# Nanobody variants against ribonuclease P protein subunit p14

The target was ribonuclease P protein subunit p14 from Gnathostomata.

Target sequence: MPALATTYERIVYKNPSEYHYMKVCLEFQDHGVGLNAAQFKQLLISALKDLFGEVGAALPVDVLTYEEKTLSAILRICSSGLVKLWSSLTLLGSYKGKKCAFRVIQVSPFLLALSGNSRELILD

Starting nanobody (VHH), numbered sequentially rather than by an antibody scheme: QVQLVESGGGLVQAGGSLRLSCAASGFTLSSILTWWYRQAPGKEREWVAAILSDESLPWYADSVKGRFTISRDNAKNTVYLQMNSLKPEDTAVYYCNVIEQSSSWGSYLYWGQGTQVTVSA

Here is the predicted structure of the unmutated complex.
Amino acid sequence: MPALATTYERIVYKNPSEYHYMKVCLEFQDHGVGLNAAQFKQLLISALKDLFGEVGAALPVDVLTYEEKTLSAILRICSSGLVKLWSSLTLLGSYKGKKCAFRVIQVSPFLLALSGNSRELILD
Amino acid sequence: QVQLVESGGGLVQAGGSLRLSCAASGFTLSSILTWWYRQAPGKEREWVAAILSDESLPWYADSVKGRFTISRDNAKNTVYLQMNSLKPEDTAVYYCNVIEQSSSWGSYLYWGQGTQVTVSA
């Protein structure tokens, strides 16, 4: 496994588990619903607050990327907050009276593991 | 109504293995997110593993990574936690939490009563 093993070993080498990264998208039952980045961030905070109160609302969540046309994002959260964020997003069912759901596509302690195309990953 | 029963706990010597089960009934498995967490007396809850209904996103806390494996049998509505290389610090009551997503866009959070795991030195 010479060449593939070399690539695999680089990917598997672990960074500290201080943070976890979550690739998500937001889906609506009805078409044509849009959110800008600020609205998307506020929805995350609201979902956390709805389930965990002010402790959830205070949880630092970084939106590393956000694509408005697909309502998709890469999120960063401290590892101790991962379960709260994941649970809150899964339980969210509506936005401004419109039925919706987050889809958690991938969760990883490694940012690069979330993208099959690292050339499209842009960190702000 | 979702009904959760944890089982498979017990007393085991350090280095041993146990497999915990969390059996859910009353709903389809495709919409369920399952968490395992544990709590020892006087300690905070520790979330140890999670899995989606399609088994595509297993997650593990660093304290158990490489030793614990979460898996799911969708036909039986059951989630498993295989615990290998057990250490005394793994001693706790283990709970599963299940988030049920109904055929509507609503979801519910359920939890069981827990199963005791005791690891002797």

All structures and binding effects described here came from computation, not measurement.

## L57F+S104Y+W105Y

This variant changed binder L57 in CDR2 and S104 and W105 in CDR3. The starting design had no reliable placement on the target, so the old residues had no assignable partners. The predicted effect was reduced binding. The variant could not be placed reliably either, leaving no contacts to explain the loss, and the starting sequence remained the working design.

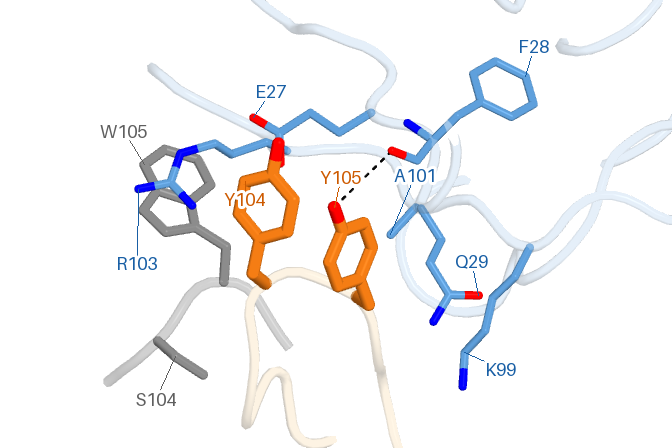
S104Y and W105Y near target E27, F28, Q29, K99, A101 and R103, with the earlier binder overlaid on the variant's pose, old side chains in gray, new ones in orange and target residues in blue. Dashes in these pictures mark polar contacts in a single prediction; the text counts only contacts that most of the models share.

## A50I+L57E+W59H

These mutations all fell in the binder's CDR2, whose contacts were still unknown. After them, the binder was expected to lose affinity relative to the working design. Its position stayed uncertain. Trading the hydrophobic L57 and W59 for polar residues may have removed useful surface, but no contacts supported that guess. The variant was dropped.

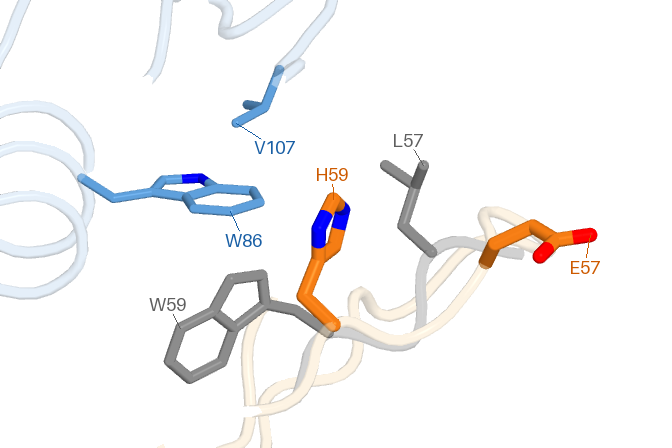
L57E and W59H near target W86 and V107, with the earlier binder overlaid on the variant's pose.

## L33W+E55G+Q101R

This variant changed binder L33 in CDR1, E55 in CDR2 and Q101 in CDR3, none of which had known partners. Predicted affinity turned out much higher, and all three mutations entered the working design.

The nanobody now had a defined position. Its W33 lay against V83, W86, S87 and T90 on a target helix and hydrogen-bonded to T90. Tryptophan offers a broad ring and an NH donor, a plausible match for this mix of hydrophobic and hydroxyl-bearing residues. Binder G55 made no lasting contact, and R101 sat near the similarly charged target R103. W33 was the most visible contributor, although the mutations' shares of the gain were not separated.

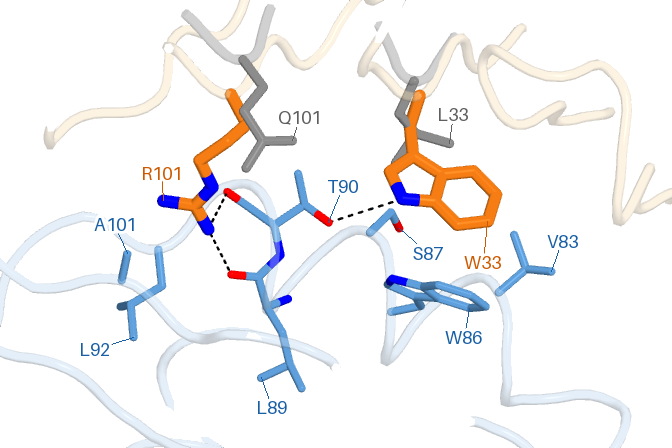
L33W and Q101R near target V83, W86, S87, T90 and A101, with the earlier binder overlaid on the variant's pose.

## W33F+W59D+W105S

Three binder tryptophans were replaced together. W33 had covered the helix around target W86 and bonded to T90. W59 had touched target V83 and K84 and hydrogen-bonded to the S80 backbone, while W105 in CDR3 had rested on target E27, F28, Q29, K99, C100 and A101.

The variant was predicted to bind far more weakly than the working design and was discarded. It no longer had a dependable pose. Phenylalanine lacks the indole NH, and aspartate and serine offer little surface, so any of the three could have been responsible.

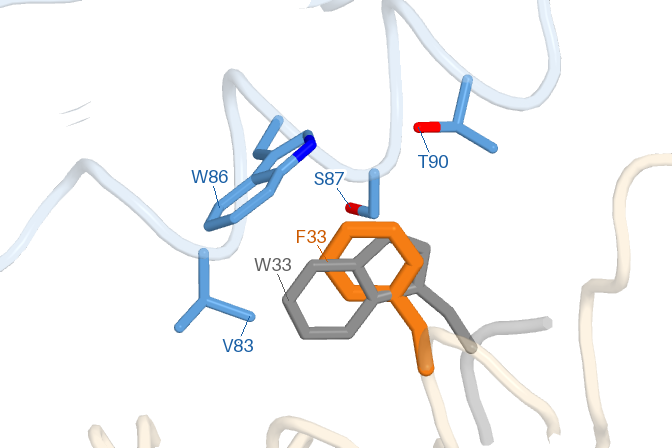
W33F beside target V83, W86, S87 and T90.

## R101Y

Binder R101 in CDR3 had only a potentially repulsive neighbor, target R103. With tyrosine in its place, affinity was estimated to be much lower than that of the working design, and R101 stayed.

The model could no longer settle on a placement. The old contacts did not explain this, since removing a like-charge pair might have been expected to help. Possibly the site needed a flexible or positively charged side chain and could not accept a rigid ring.

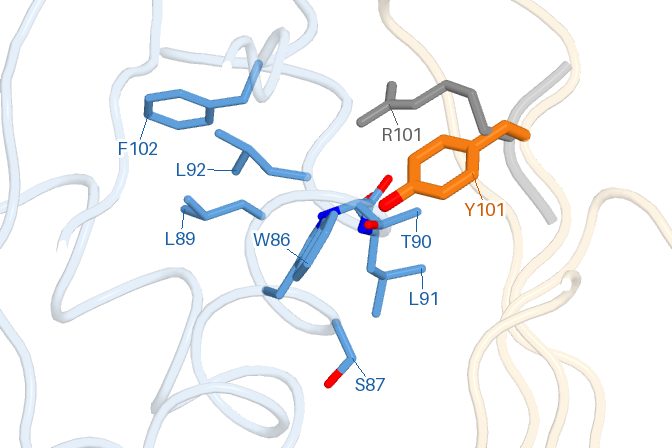
R101Y near target T90, L91, L92 and F102, with the variant overlaid on the earlier design's pose.

## L57F

Binder L57 in CDR2 had leaned on target W86. Compared with the working design, L57F came out better in predicted binding and was carried forward.

F57 kept the W86 contact and also reached target L82, so the larger ring probably covered more of this hydrophobic patch. The same mutation had been part of the first, weaker variant, where it came with other changes and a different background.

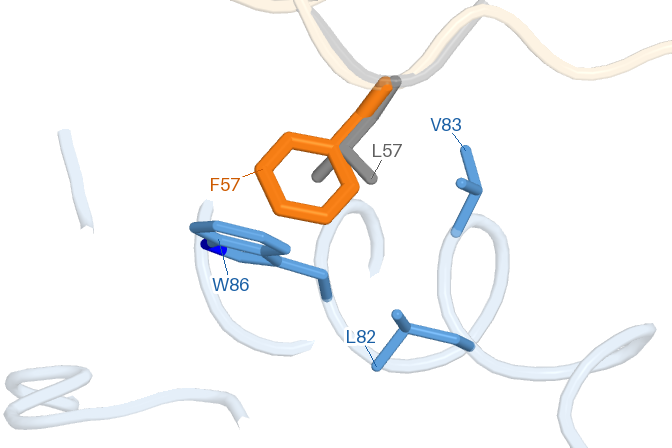
L57F beside target L82, V83 and W86.

## F57L+S107G

This variant reverted binder F57, which had touched target L82 and W86. It also removed the side chain of S107 in CDR3, which had contacted target L91 and hydrogen-bonded to its backbone. The prediction was essentially no change in binding, so the working design kept F57 and S107.

L57 touched only W86, while G107 formed a backbone-to-backbone hydrogen bond with L91. Given the earlier gain from L57F, the glycine may have offset a loss at position 57, but S107G was not tested alone.

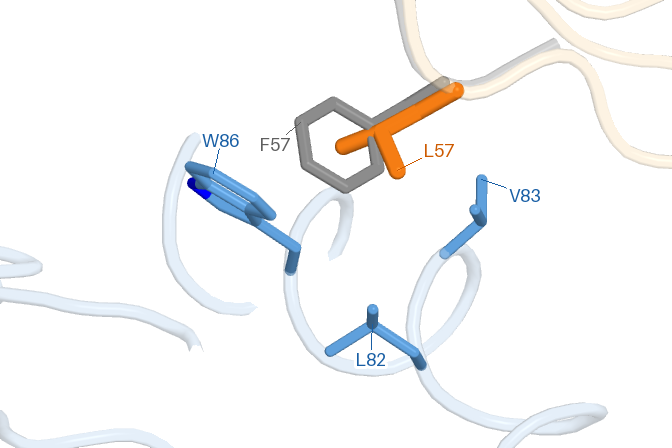
F57L beside target L82, V83 and W86.

## L29S+S104F

Binder L29 in CDR1 had no persistent partner, and S104 in CDR3 had only grazed target R103. After these mutations, the binder showed a predicted gain in affinity, and both joined the working design.

S29 also stayed off the target, but F104 spread across target strand residues E27, A101, F102 and R103. Binder R101 gained a hydrogen bond to the target F102 backbone and lost its close approach to R103, and binder W105 gained a backbone hydrogen bond to target K99. The new ring probably seated CDR3 better against the strands, though an indirect contribution from L29S could not be excluded.

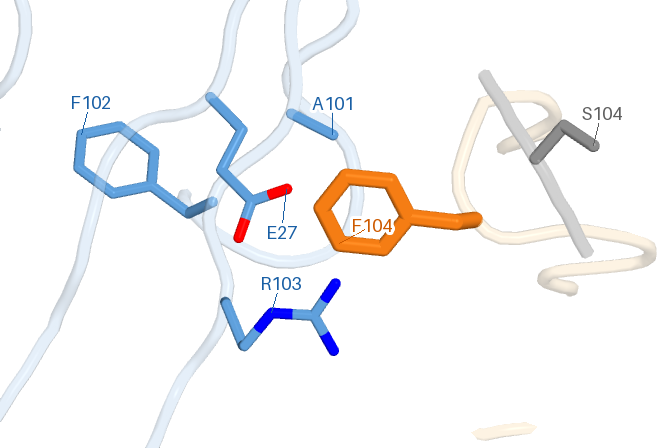
S104F beside target E27, A101, F102 and R103.

## W35Y+F104D+W105H

Binder W35 in CDR1 had contacted target F52, V83, K84 and S87, with a hydrogen bond to S87. F104 and W105 had covered the target's strands and neighboring loop residues around E27 and K99. Modelled affinity turned out far lower, and the variant was set aside.

No trustworthy pose remained. The mutations shrank aromatic surfaces on both the helix and the strands, and D104 would have put a negative charge near target E27. Either effect could have contributed.

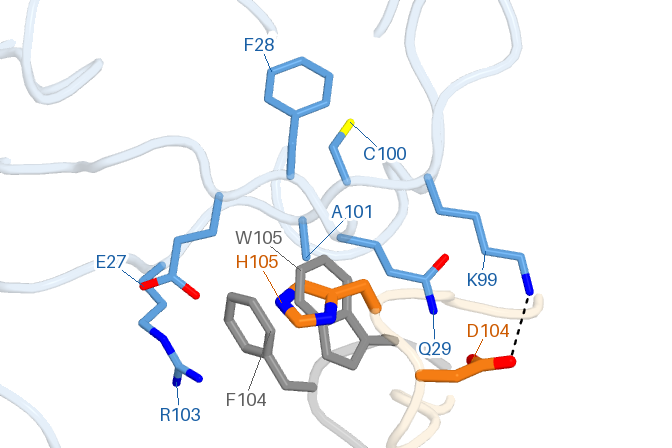
F104D and W105H near target E27, F28, Q29, K99, C100, A101 and R103.

## A50T+L52F+Y108T

In the binder's CDR2, A50 had brushed target V83 and L52 had rested on W86. Y108 in CDR3 had made only slight contact with target L91. The variant was expected to bind much more weakly than the working design and was not kept.

T50 pressed more fully on V83, F52 stayed on W86, and T108 remained marginal at L91. However, the nanobody shifted. Its Y37, W47 and R101 gained contacts with target F52, V83 and T90, respectively. Meanwhile binder I32 left T90, W33 lost its hydrogen bond there, and W35 left target F52. Extra bulk in CDR2 may have pushed the CDR1 residues out of position.

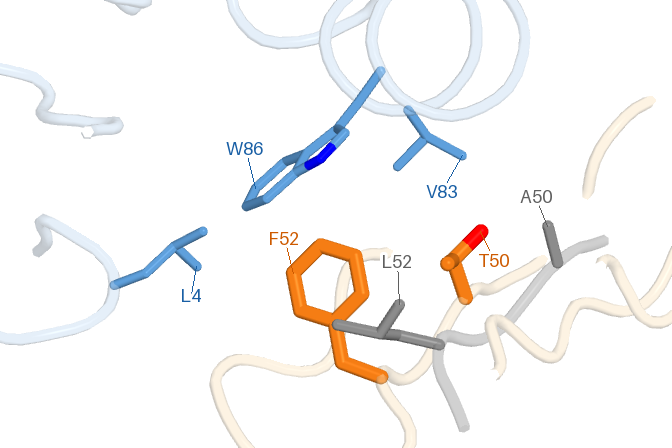
A50T and L52F near target L4, V83 and W86.

## I99V+L109F

In the binder's CDR3, I99 had touched target S87, T90 and L91, and L109 had touched L51 and L91. Affinity was estimated to be far below that of the working design, which stayed unchanged.

The shorter V99 no longer reached S87, while F109 kept the same partners as leucine. Binder F104 also lost target E27, A101 and F102. This suggested that side-chain size at the base of CDR3 helped position its tip, although the two mutations were not separated.

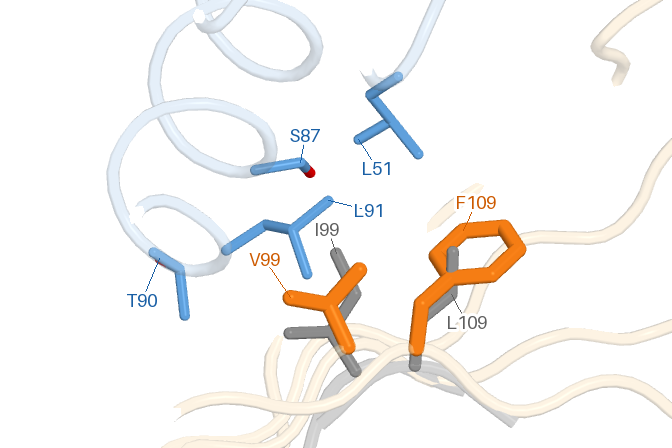
I99V and L109F beside target L51, S87, T90 and L91.

## F104R

Binder F104 had lain across target E27, A101, F102 and R103. Set against the working design, F104R was roughly equivalent in predicted binding, and phenylalanine was retained.

R104 formed a salt bridge with E27. Binder W105 gained contact with target A101 but lost its backbone hydrogen bond to K99. The charge pair apparently made up for the lost ring contacts, which was also consistent with the poor showing of the variant containing F104D.

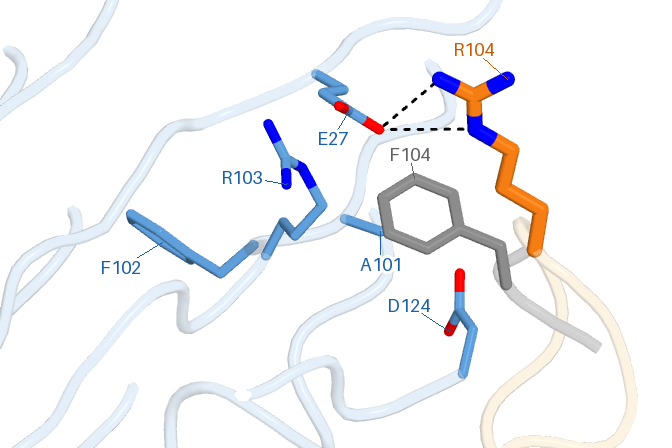
F104R near target E27, A101, F102 and R103.

## W33K

Binder W33 had covered target V83, W86, S87 and T90 and hydrogen-bonded to T90. Lysine alone was predicted to reduce binding sharply, so it was not adopted.

The variant had no well-defined pose. Lysine can donate hydrogen bonds, but its narrow, charged side chain was probably a poor substitute for a flat ring on this helix. This result isolated the importance of W33.

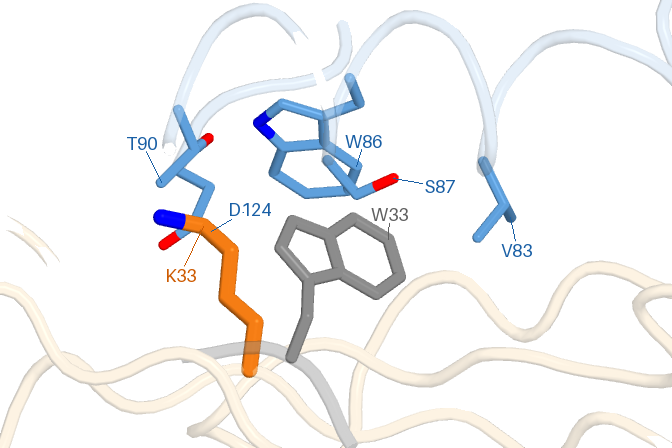
W33K near target V83, W86, S87 and T90.

## L52V+F57T

In the binder's CDR2, L52 had rested on target W86, and F57 on L82, W86 and V107. After both were shortened, the binder showed a large computed loss in affinity, and the variant was dropped.

V52 hardly reached W86, and T57 only skimmed target I11. Binder W47 and A50 gained contact with V83, and W59 with L82, but W35 lost target F52, V83 and K84. Uncovering the W86 patch probably loosened the fit along the helix.

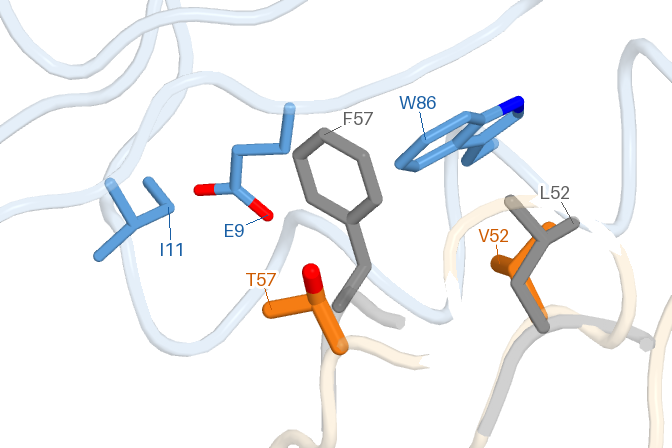
L52V and F57T near target E9, I11 and W86, with the earlier binder overlaid on the variant's pose.

## R101K

Binder R101 had hydrogen-bonded to the backbone of target F102. Predicted affinity with lysine turned out about the same, and arginine stayed.

K101 lay against target T90 instead, so the F102 bond appeared dispensable. Together with R101Y, this suggested a preference for a long, flexible, positive side chain, without showing whether shape or charge mattered more.

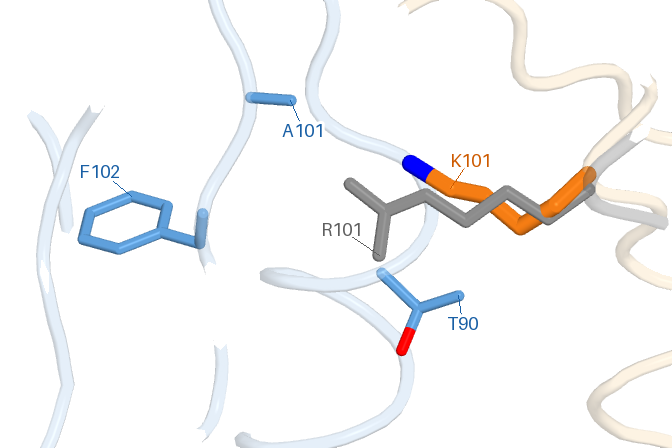
R101K beside target T90, A101 and F102.

## Final design

The best design overall carried L29S+L33W+E55G+L57F+Q101R+S104F. It had a confidently modelled interface and was predicted to bind far better than the starting nanobody.

Final sequence: QVQLVESGGGLVQAGGSLRLSCAASGFTSSSIWTWWYRQAPGKEREWVAAILSDGSFPWYADSVKGRFTISRDNAKNTVYLQMNSLKPEDTAVYYCNVIERSSFWGSYLYWGQGTQVTVSA

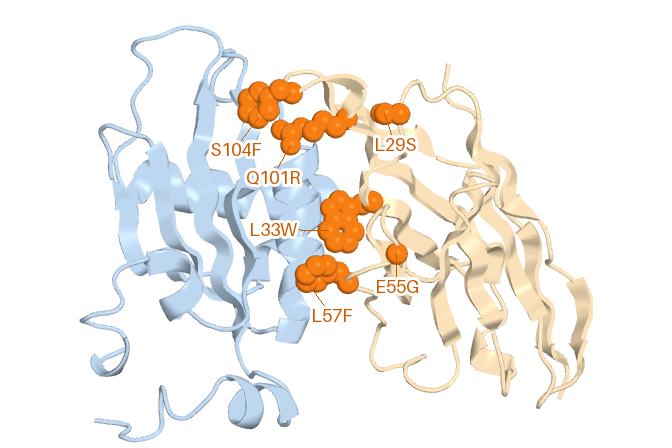
The whole final complex, with the target in pale blue, the binder in pale orange and side chains that differ from the start as orange spheres.

## What the target wants from a binder

The predictions favored broad aromatic and hydrophobic coverage of the target's helical surface from S80 to L91. Binder W33 had the clearest support, combining ring contacts with a hydrogen bond to target T90. Binder W35 and W59 similarly bonded to target S87 and the S80 backbone, though neither was changed alone. Around target W86, the favored binder residues were leucine at 52 and phenylalanine at 57. Around target L91, they were isoleucine at 99 and leucine at 109.

On the target's strands, the predictions favored keeping binder W105, with either phenylalanine at 104 for surface contact or arginine to pair with target E27. Binder position 101 accepted arginine or lysine.

The clearest changes to avoid were lysine at binder position 33 and tyrosine at 101. Combined mutations also argued against replacing the interface tryptophans, placing an acid near target E27, enlarging or shortening the CDR2 side chains around target V83 and W86 other than by L57F, and resizing the pair at the base of CDR3.